The target is metallo-beta-lactamase domain-containing protein 1 from Schistocephalus solidus, possibly just one domain of it: MYRFVCVRPGNANTSSDGIFSAECSISLILGAFNILFDPGSPWDGLLITKMLSDHGLKSSEVAFVVCSHPHIDHVGNLNFFPDATIVVGTEVTKHDELYQHPISYNNPFRIDDKVEIIFTPGHTESDVSLVVRDTEDYGTVVLTGDVFENEHDIGQPSLWMNNSINPALQDQSRKNLLKIADYIVPGHGAAFHVSDVSNII

The starting binder is a 118-residue nanobody: QVQLVESGGGLVQPGGSLRLSCVDSRSILSRYSSNWYRQAPGKERELVAALSRTGDLFYADSVKGRFTISRDNAKNTVYLQMRDLKPEDTAVYYCNLKSDLNPFGLPWGQGTQVTVSS

Predicted starting complex, target first:
């Protein structure tokens, strides 16, 4: 049985000076395989290693590092995990063996019978989401990266549409994810239960 | 140093048509998703139409069936054909080009004013 651990809920804002700043959500999945989802910006390394240590883990005990898409705030700190299988968007690699399993609609990356990485494009051309079934406390947890920016983008679609490369595909990805998730971890906000937003859908 | 130039706006009666253009001779449109936004006075800028790099179309519900986005890669021009215009379509219209490496898009132009009045 897998357990979801929030390392950091994400955020994003534009200052009064018009400067956009953002921190992505960083998550751990603990179980038969330990998985780090969206390893943050380059300066988040100490936060990640501290959270691993707080759960009795070294970096070497993380089997998978999954970056939902290749934006700079979602792809940091990969050098701490040289023996992990590293996923960046649809690309899967381990050590210097690149392109081991190109993720697509018909080719998800199955980690085991409860955990898979699926193709959910639209925020970029290559977004993936991590699906974790039968978790200890949350049912099916889906970690979406920026396919869902935050809980409020459901009621205010401009929050995700303004950052979308392909709003038609992202809309379809969002609908597909809502069908399978009990609990969504968005890219730049706190995780939320799908039941808490079902009256807006 | 102007990168995006919108044109084709104007004053039109309800039910009328306009065709907006957006030109950037320094860009290669086939590498970008093309978007039209609008901003009415006192409101936030909203996406009205998008055409992805691979040809997927998106329209806001308020303009579906009335607006058509297209592009001509040879002329580096994005178009918005607006038909059956309504007073609520009154806004400044902006084009925007985005890519995975430039997710907020190229710098905004000055826009083109569309005014629909009876």

The site is mostly a run of helix and loop between target Q156 and D171, together with loop residues H71, T124 and E125. Numbering is sequential along each chain and follows no antibody scheme. All structures and binding outcomes here are computed, with no experiment behind them. Each trial edits the best binder so far, which I call the parent sequence.

Trial 1 is D56L in CDR2, where the aspartate hydrogen bonds to target N166. My read on D56L: a large loss in predicted affinity. The nanobody no longer settles into a reliable pose, plausibly because leucine puts a hydrocarbon beside an amide that needs a polar partner.

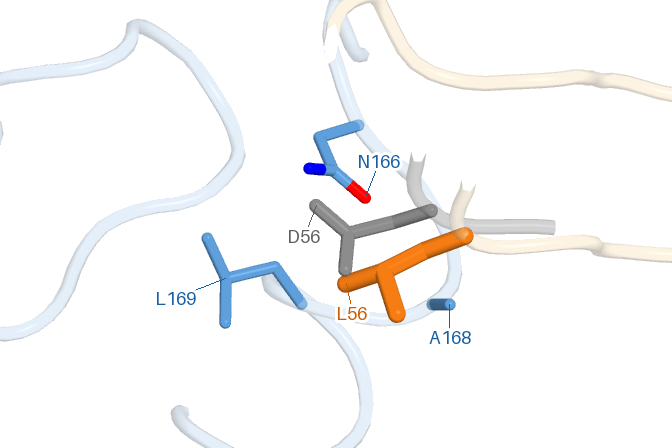
D56L near target N166, A168 and L169, with the old side chain in gray, the new one in orange and target residues in blue. Only one of the repeated predictions is pictured each time, with dashes for its possible hydrogen bonds; only those that persist from model to model count as bonds in the text.

Trial 2, D56Q, replaces the same partner of target N166 with a longer, neutral side chain. Against the target, this is a predicted regression from the parent sequence. Q56 still hydrogen bonds to N166, but binder S52 stops doing so. The extra length may disturb an arrangement in which two short side chains share one asparagine.

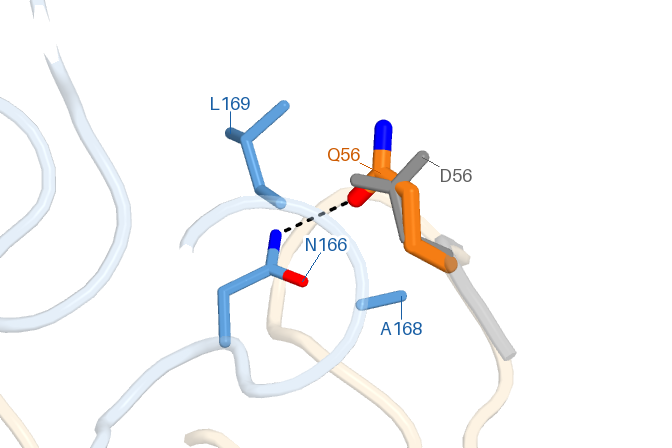
D56Q with target N166, A168 and L169.

Trial 3 is S52F, at the CDR2 serine that both hydrogen bonds to target N166 and rests against it. S52F on the target: severe predicted impairment. No convincing complex emerges. Phenylalanine has no hydroxyl, and its ring probably needs more room than this spot offers.

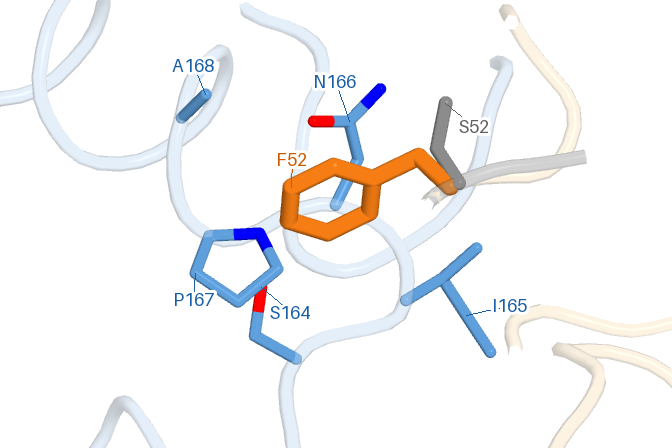
S52F laid onto the parent's pose, with target S164 through A168.

Trial 4 is S33M+K98V. S33 in CDR1 hydrogen bonds to the backbone of target I165, and K98 in CDR3 to that of target N162. The pair vs. the parent sequence: predicted to be much weaker. The pose becomes uncertain. Neither new side chain is a good substitute in those bonds, but I can't divide the blame between them.

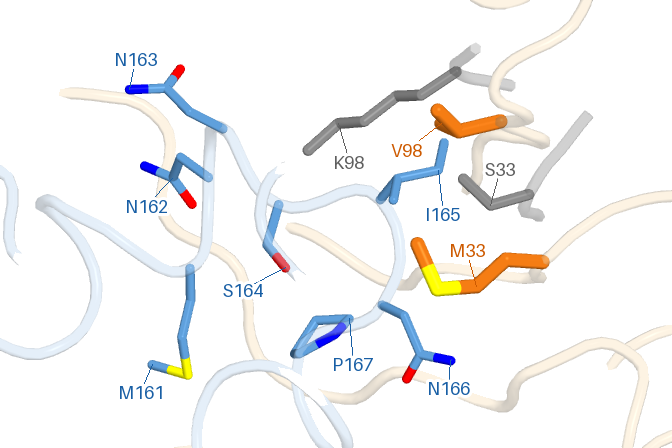
S33M+K98V with target M161 through P167.

Trial 5, F104S, changes a CDR3 ring that has no consistent contact with the target. My read on the prediction: probably no real difference. S104 makes no lasting contact either, which may explain the tolerance. Binder K98 adds a hydrogen bond to the backbone of target S164, but the edit is not kept.

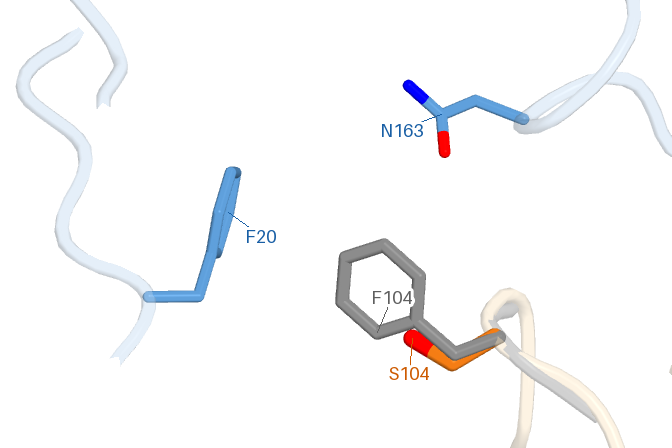
F104S with target F20 and N163.

Trial 6 is S33W, changing only the serine bonded to the backbone of target I165. This one goes down as a large predicted regression from the parent sequence. The binder cannot be placed with confidence, and I suspect an indole is too bulky so close to the target's main chain.

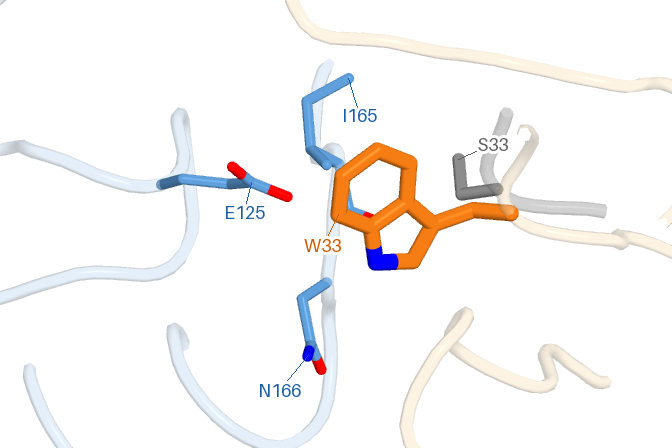
S33W with target E125, I165 and N166.

Trial 7 is R53Y, at the CDR2 arginine that forms a salt bridge with target E125. On the target, expect a major impairment. There is no dependable pose. Tyrosine cannot supply a positive charge, so the ion pair likely helps anchor this side of the interface.

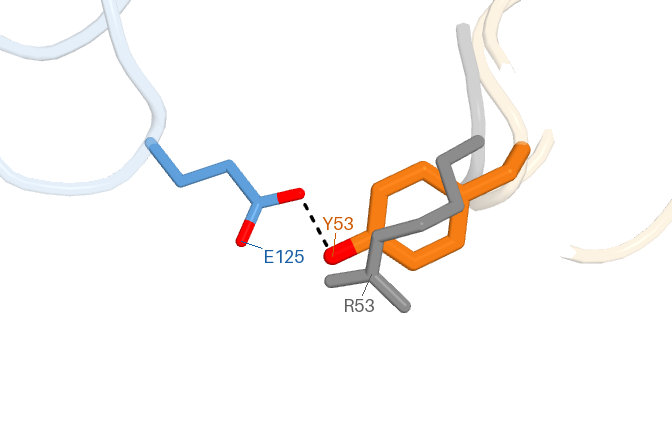
R53Y with target E125.

Trial 8, T54Q, changes the neighboring threonine, which only grazes target N166. T54Q vs. the parent sequence: about equivalent as modelled. Q54 reaches target E125 and hydrogen bonds to it, but the bond may only just repay the cost of ordering a flexible side chain and displacing water. The edit is not carried forward.

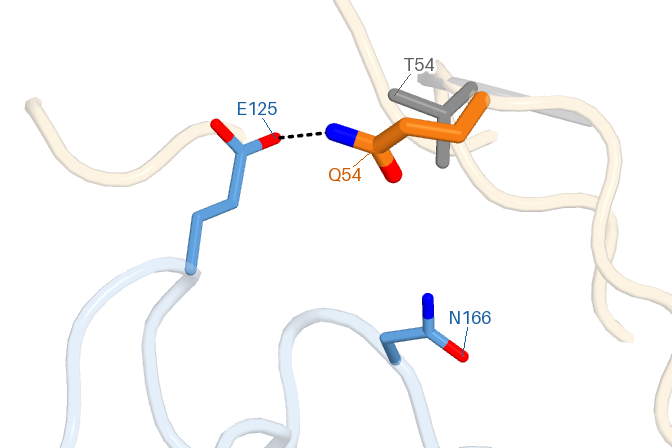
T54Q with target E125 and N166.

Trial 9, S52D, returns to the serine that touches and hydrogen bonds to target N166. Here's my read: a large loss in computed affinity. No clear binding mode remains. With phenylalanine also faring badly, the space may suit only something as small as serine, and aspartate could additionally repel binder D56. The parent sequence is still the starting nanobody.

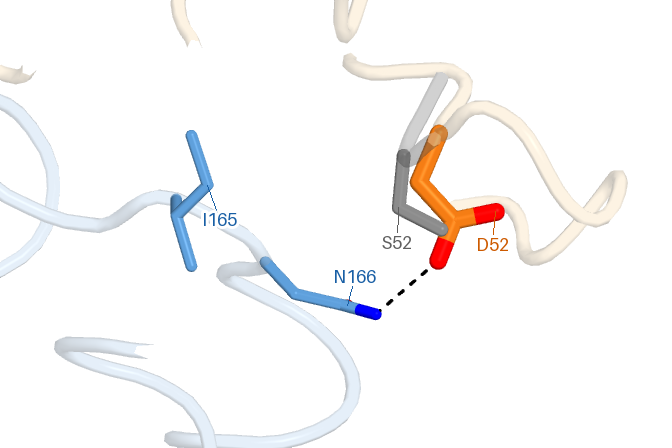
S52D with target I165 and N166.

Trial 10 is S33G, which removes the side chain that hydrogen bonds to the backbone of target I165. Against the target, this is a predicted improvement, and it becomes the parent sequence. G33 has no persistent target contact, and binder P103 also stops resting against target H71, so the lost contacts don't explain the gain. My guess is that less bulk or a more flexible backbone lets the binder seat better, which would fit the poor showing of the tryptophan and methionine variants.

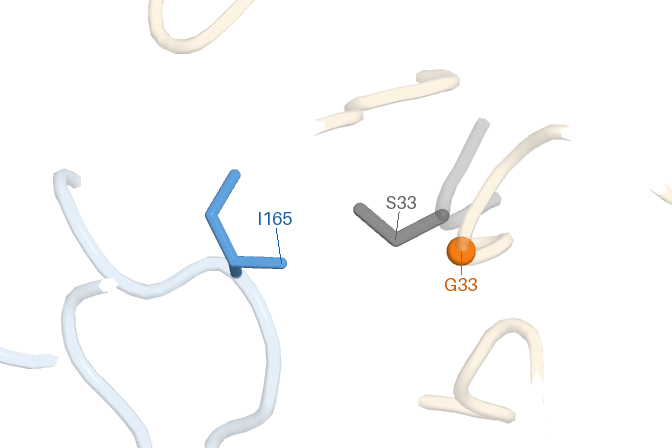
S33G with target I165.

Trial 11 is S34K+S99N. S34 in CDR1 has no regular contact with the target, while S99 in CDR3 just brushes target I165. The pair on the target: predicted improvement, and both edits join S33G in the parent sequence. K34 still makes no lasting contact and N99 still only brushes I165, but binder K98 now hydrogen bonds to the backbone of target S164 and lies against I165. The benefit may come from repositioning CDR3, though neither edit can be credited alone.

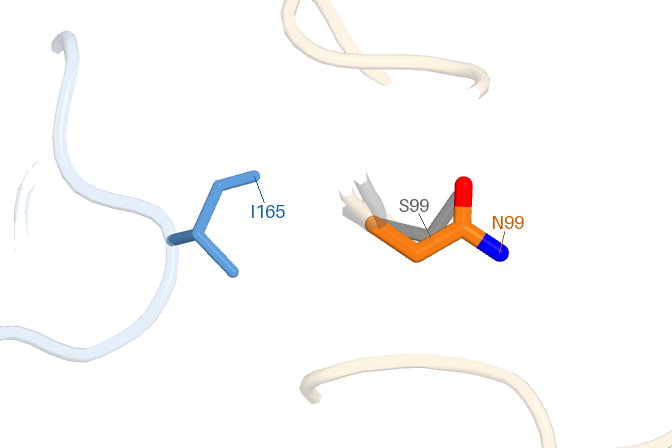
S99N with target I165.

Trial 12 is F58K. This CDR2 phenylalanine lies across target W160, M161, P167, A168 and D171. F58K vs. the parent sequence: predicted to be far weaker. The complex loses its defined pose. Lysine could in principle pair with D171, but a thin, charged chain is probably a poor cover for a mostly nonpolar patch.

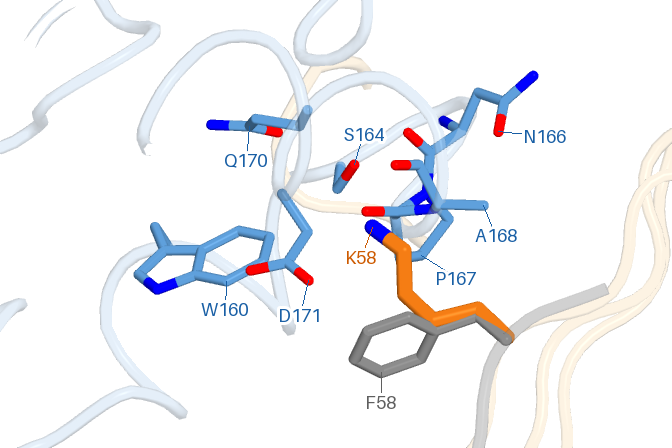
F58K laid onto the parent's pose, with target residues including W160, P167, A168 and D171.

Trial 13, N99D, swaps an amide for a carboxylate at the residue that lightly touches target I165. My read on N99D: a loss in predicted affinity. D99 touches I165 just as lightly, but binder K98 gives up its hydrogen bond to the backbone of target S164. A negative charge next door may draw the lysine away or shift the loop, a problem that neutral serine and asparagine would not pose.

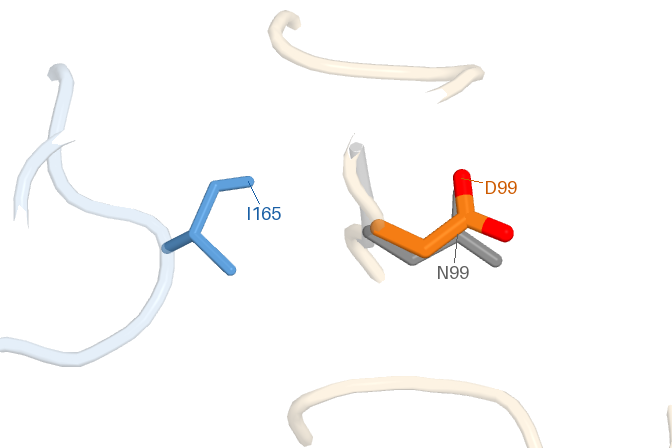
N99D with target I165.

Trial 14 is F58I, putting a branched hydrocarbon in place of the ring that covers target W160, M161, P167, A168 and D171. I enter this as a large computed regression from the parent sequence. I58 keeps P167, A168 and D171 but misses W160 and M161. Binder K98 also loses its contacts with target S164 and I165, and a new contact between binder D56 and target L169 does not compensate. Hydrophobicity alone seems insufficient without the ring's reach.

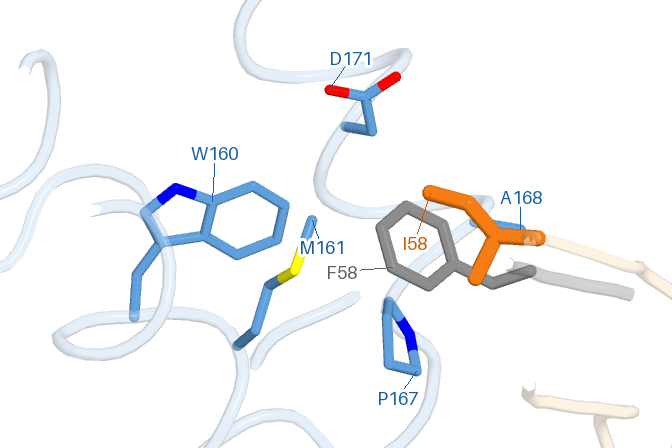
F58I with target W160, M161, P167, A168 and D171.

Trial 15 is K34A+F58L, changing a lysine with no stable target contact along with the same patch-covering phenylalanine. On the target, the prediction is a severe impairment. A34 makes no consistent contact, and L58, like isoleucine, falls short of target W160 and M161. Binder K98 loses its bond to target S164, and binder D100 comes away from target T124. The resemblance to F58I makes me suspect the missing ring, but K34A may contribute too.

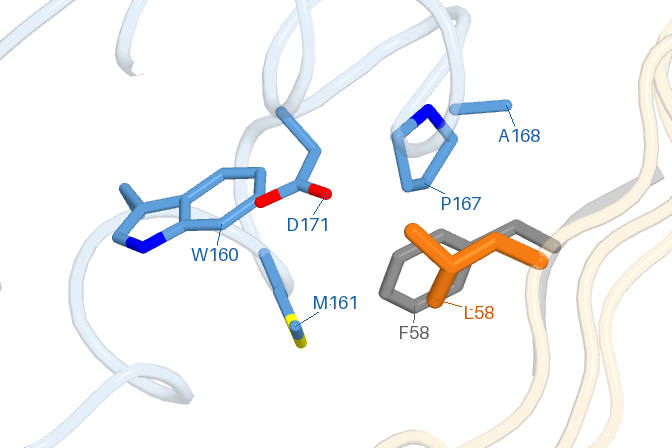
F58L with target W160, M161, P167, A168 and D171.

Trial 16 is D100Y in CDR3. The aspartate sits against target T124 and E125 and hydrogen bonds to the E125 backbone, while lying close to that residue's own negative charge. D100Y vs. the parent sequence: expected to be much weaker. No trustworthy pose is found. Any relief from charge repulsion is apparently outweighed by losing the bond or having to fit a large ring.

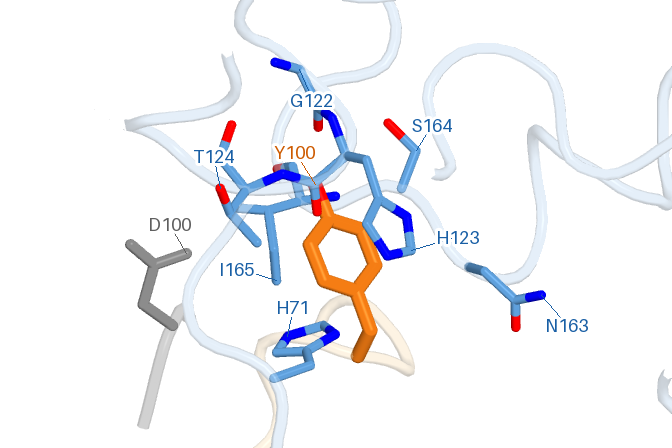
D100Y laid onto the parent's pose, with target residues including H71, H123, T124 and I165.

Trial 17, D100I, tries an aliphatic side chain at the same contact with target T124 and E125. My read: a large drop in modelled affinity. Again the binder has no settled placement. Two quite different replacements fare badly, which suggests that the short carboxylate and its backbone hydrogen bond matter more than the nearby like charge.

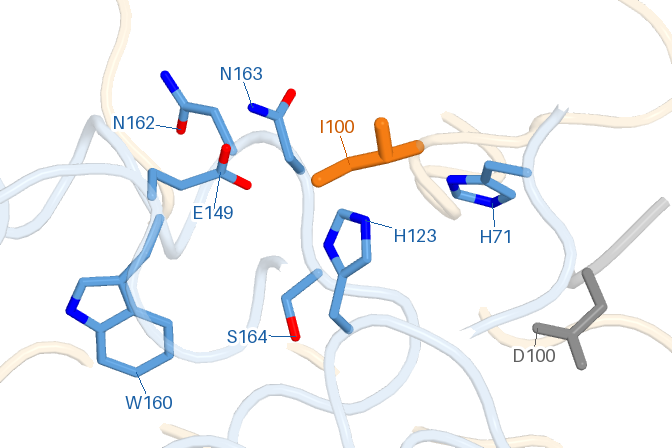
D100I laid onto the parent's pose, with target residues including H71, H123, W160 and N163.

Trial 18 is P103R, at a CDR3 proline that now only skims target H71 and I165. Against the target, this is a predicted improvement on the parent sequence, and it is kept. R103 both hydrogen bonds to H71 and lies against it. Arginine probably helps by spanning the gap and offering hydrogen bond donors that proline lacks.

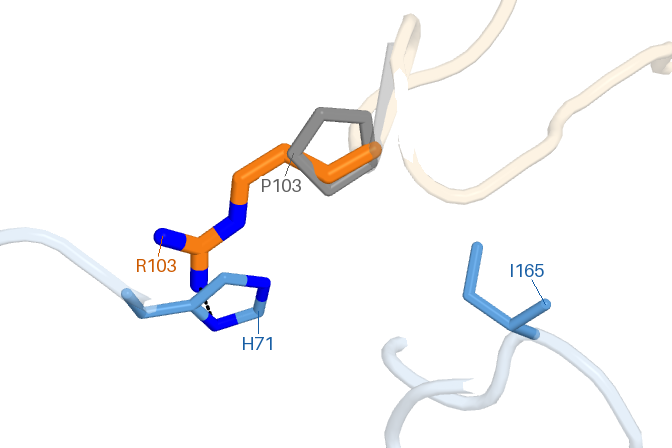
P103R with target H71 and I165.

The best design overall is S33G+S34K+S99N+P103R, which has a confidently modelled interface and is predicted to bind far better than the start: QVQLVESGGGLVQPGGSLRLSCVDSRSILSRYGKNWYRQAPGKERELVAALSRTGDLFYADSVKGRFTISRDNAKNTVYLQMRDLKPEDTAVYYCNLKNDLNRFGLPWGQGTQVTVSS

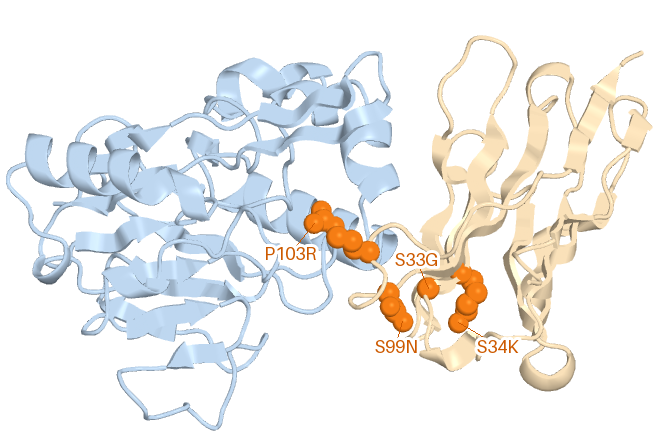
The whole final complex, with the target in pale blue, the binder in pale orange and the side chains that differ from the start as orange spheres.

For this target, the predictions favor a binder that covers the nonpolar patch and surrounds it with closely fitted polar contacts. Binder F58 spans the patch from target W160 and M161 to P167, A168 and D171, supported by binder L47 and A50. The short polar pair S52 and D56 holds target N166. Binder R53 supplies a positive charge for target E125, while binder D100 bonds to that glutamate's backbone. Binder K98 reaches the backbone of target N162 and S164, and framework residues Y37 and R45 also contact N162.

The modelled gains come from glycine at binder position 33, the K34 and N99 combination, and a long hydrogen bond donor at 103 that reaches target H71. The predictions argue against bulk at 33 or 52, a negative charge at 52 or 99, a longer or nonpolar side chain at 56, and giving up the charge at 53, the ring at 58 or the aspartate at 100.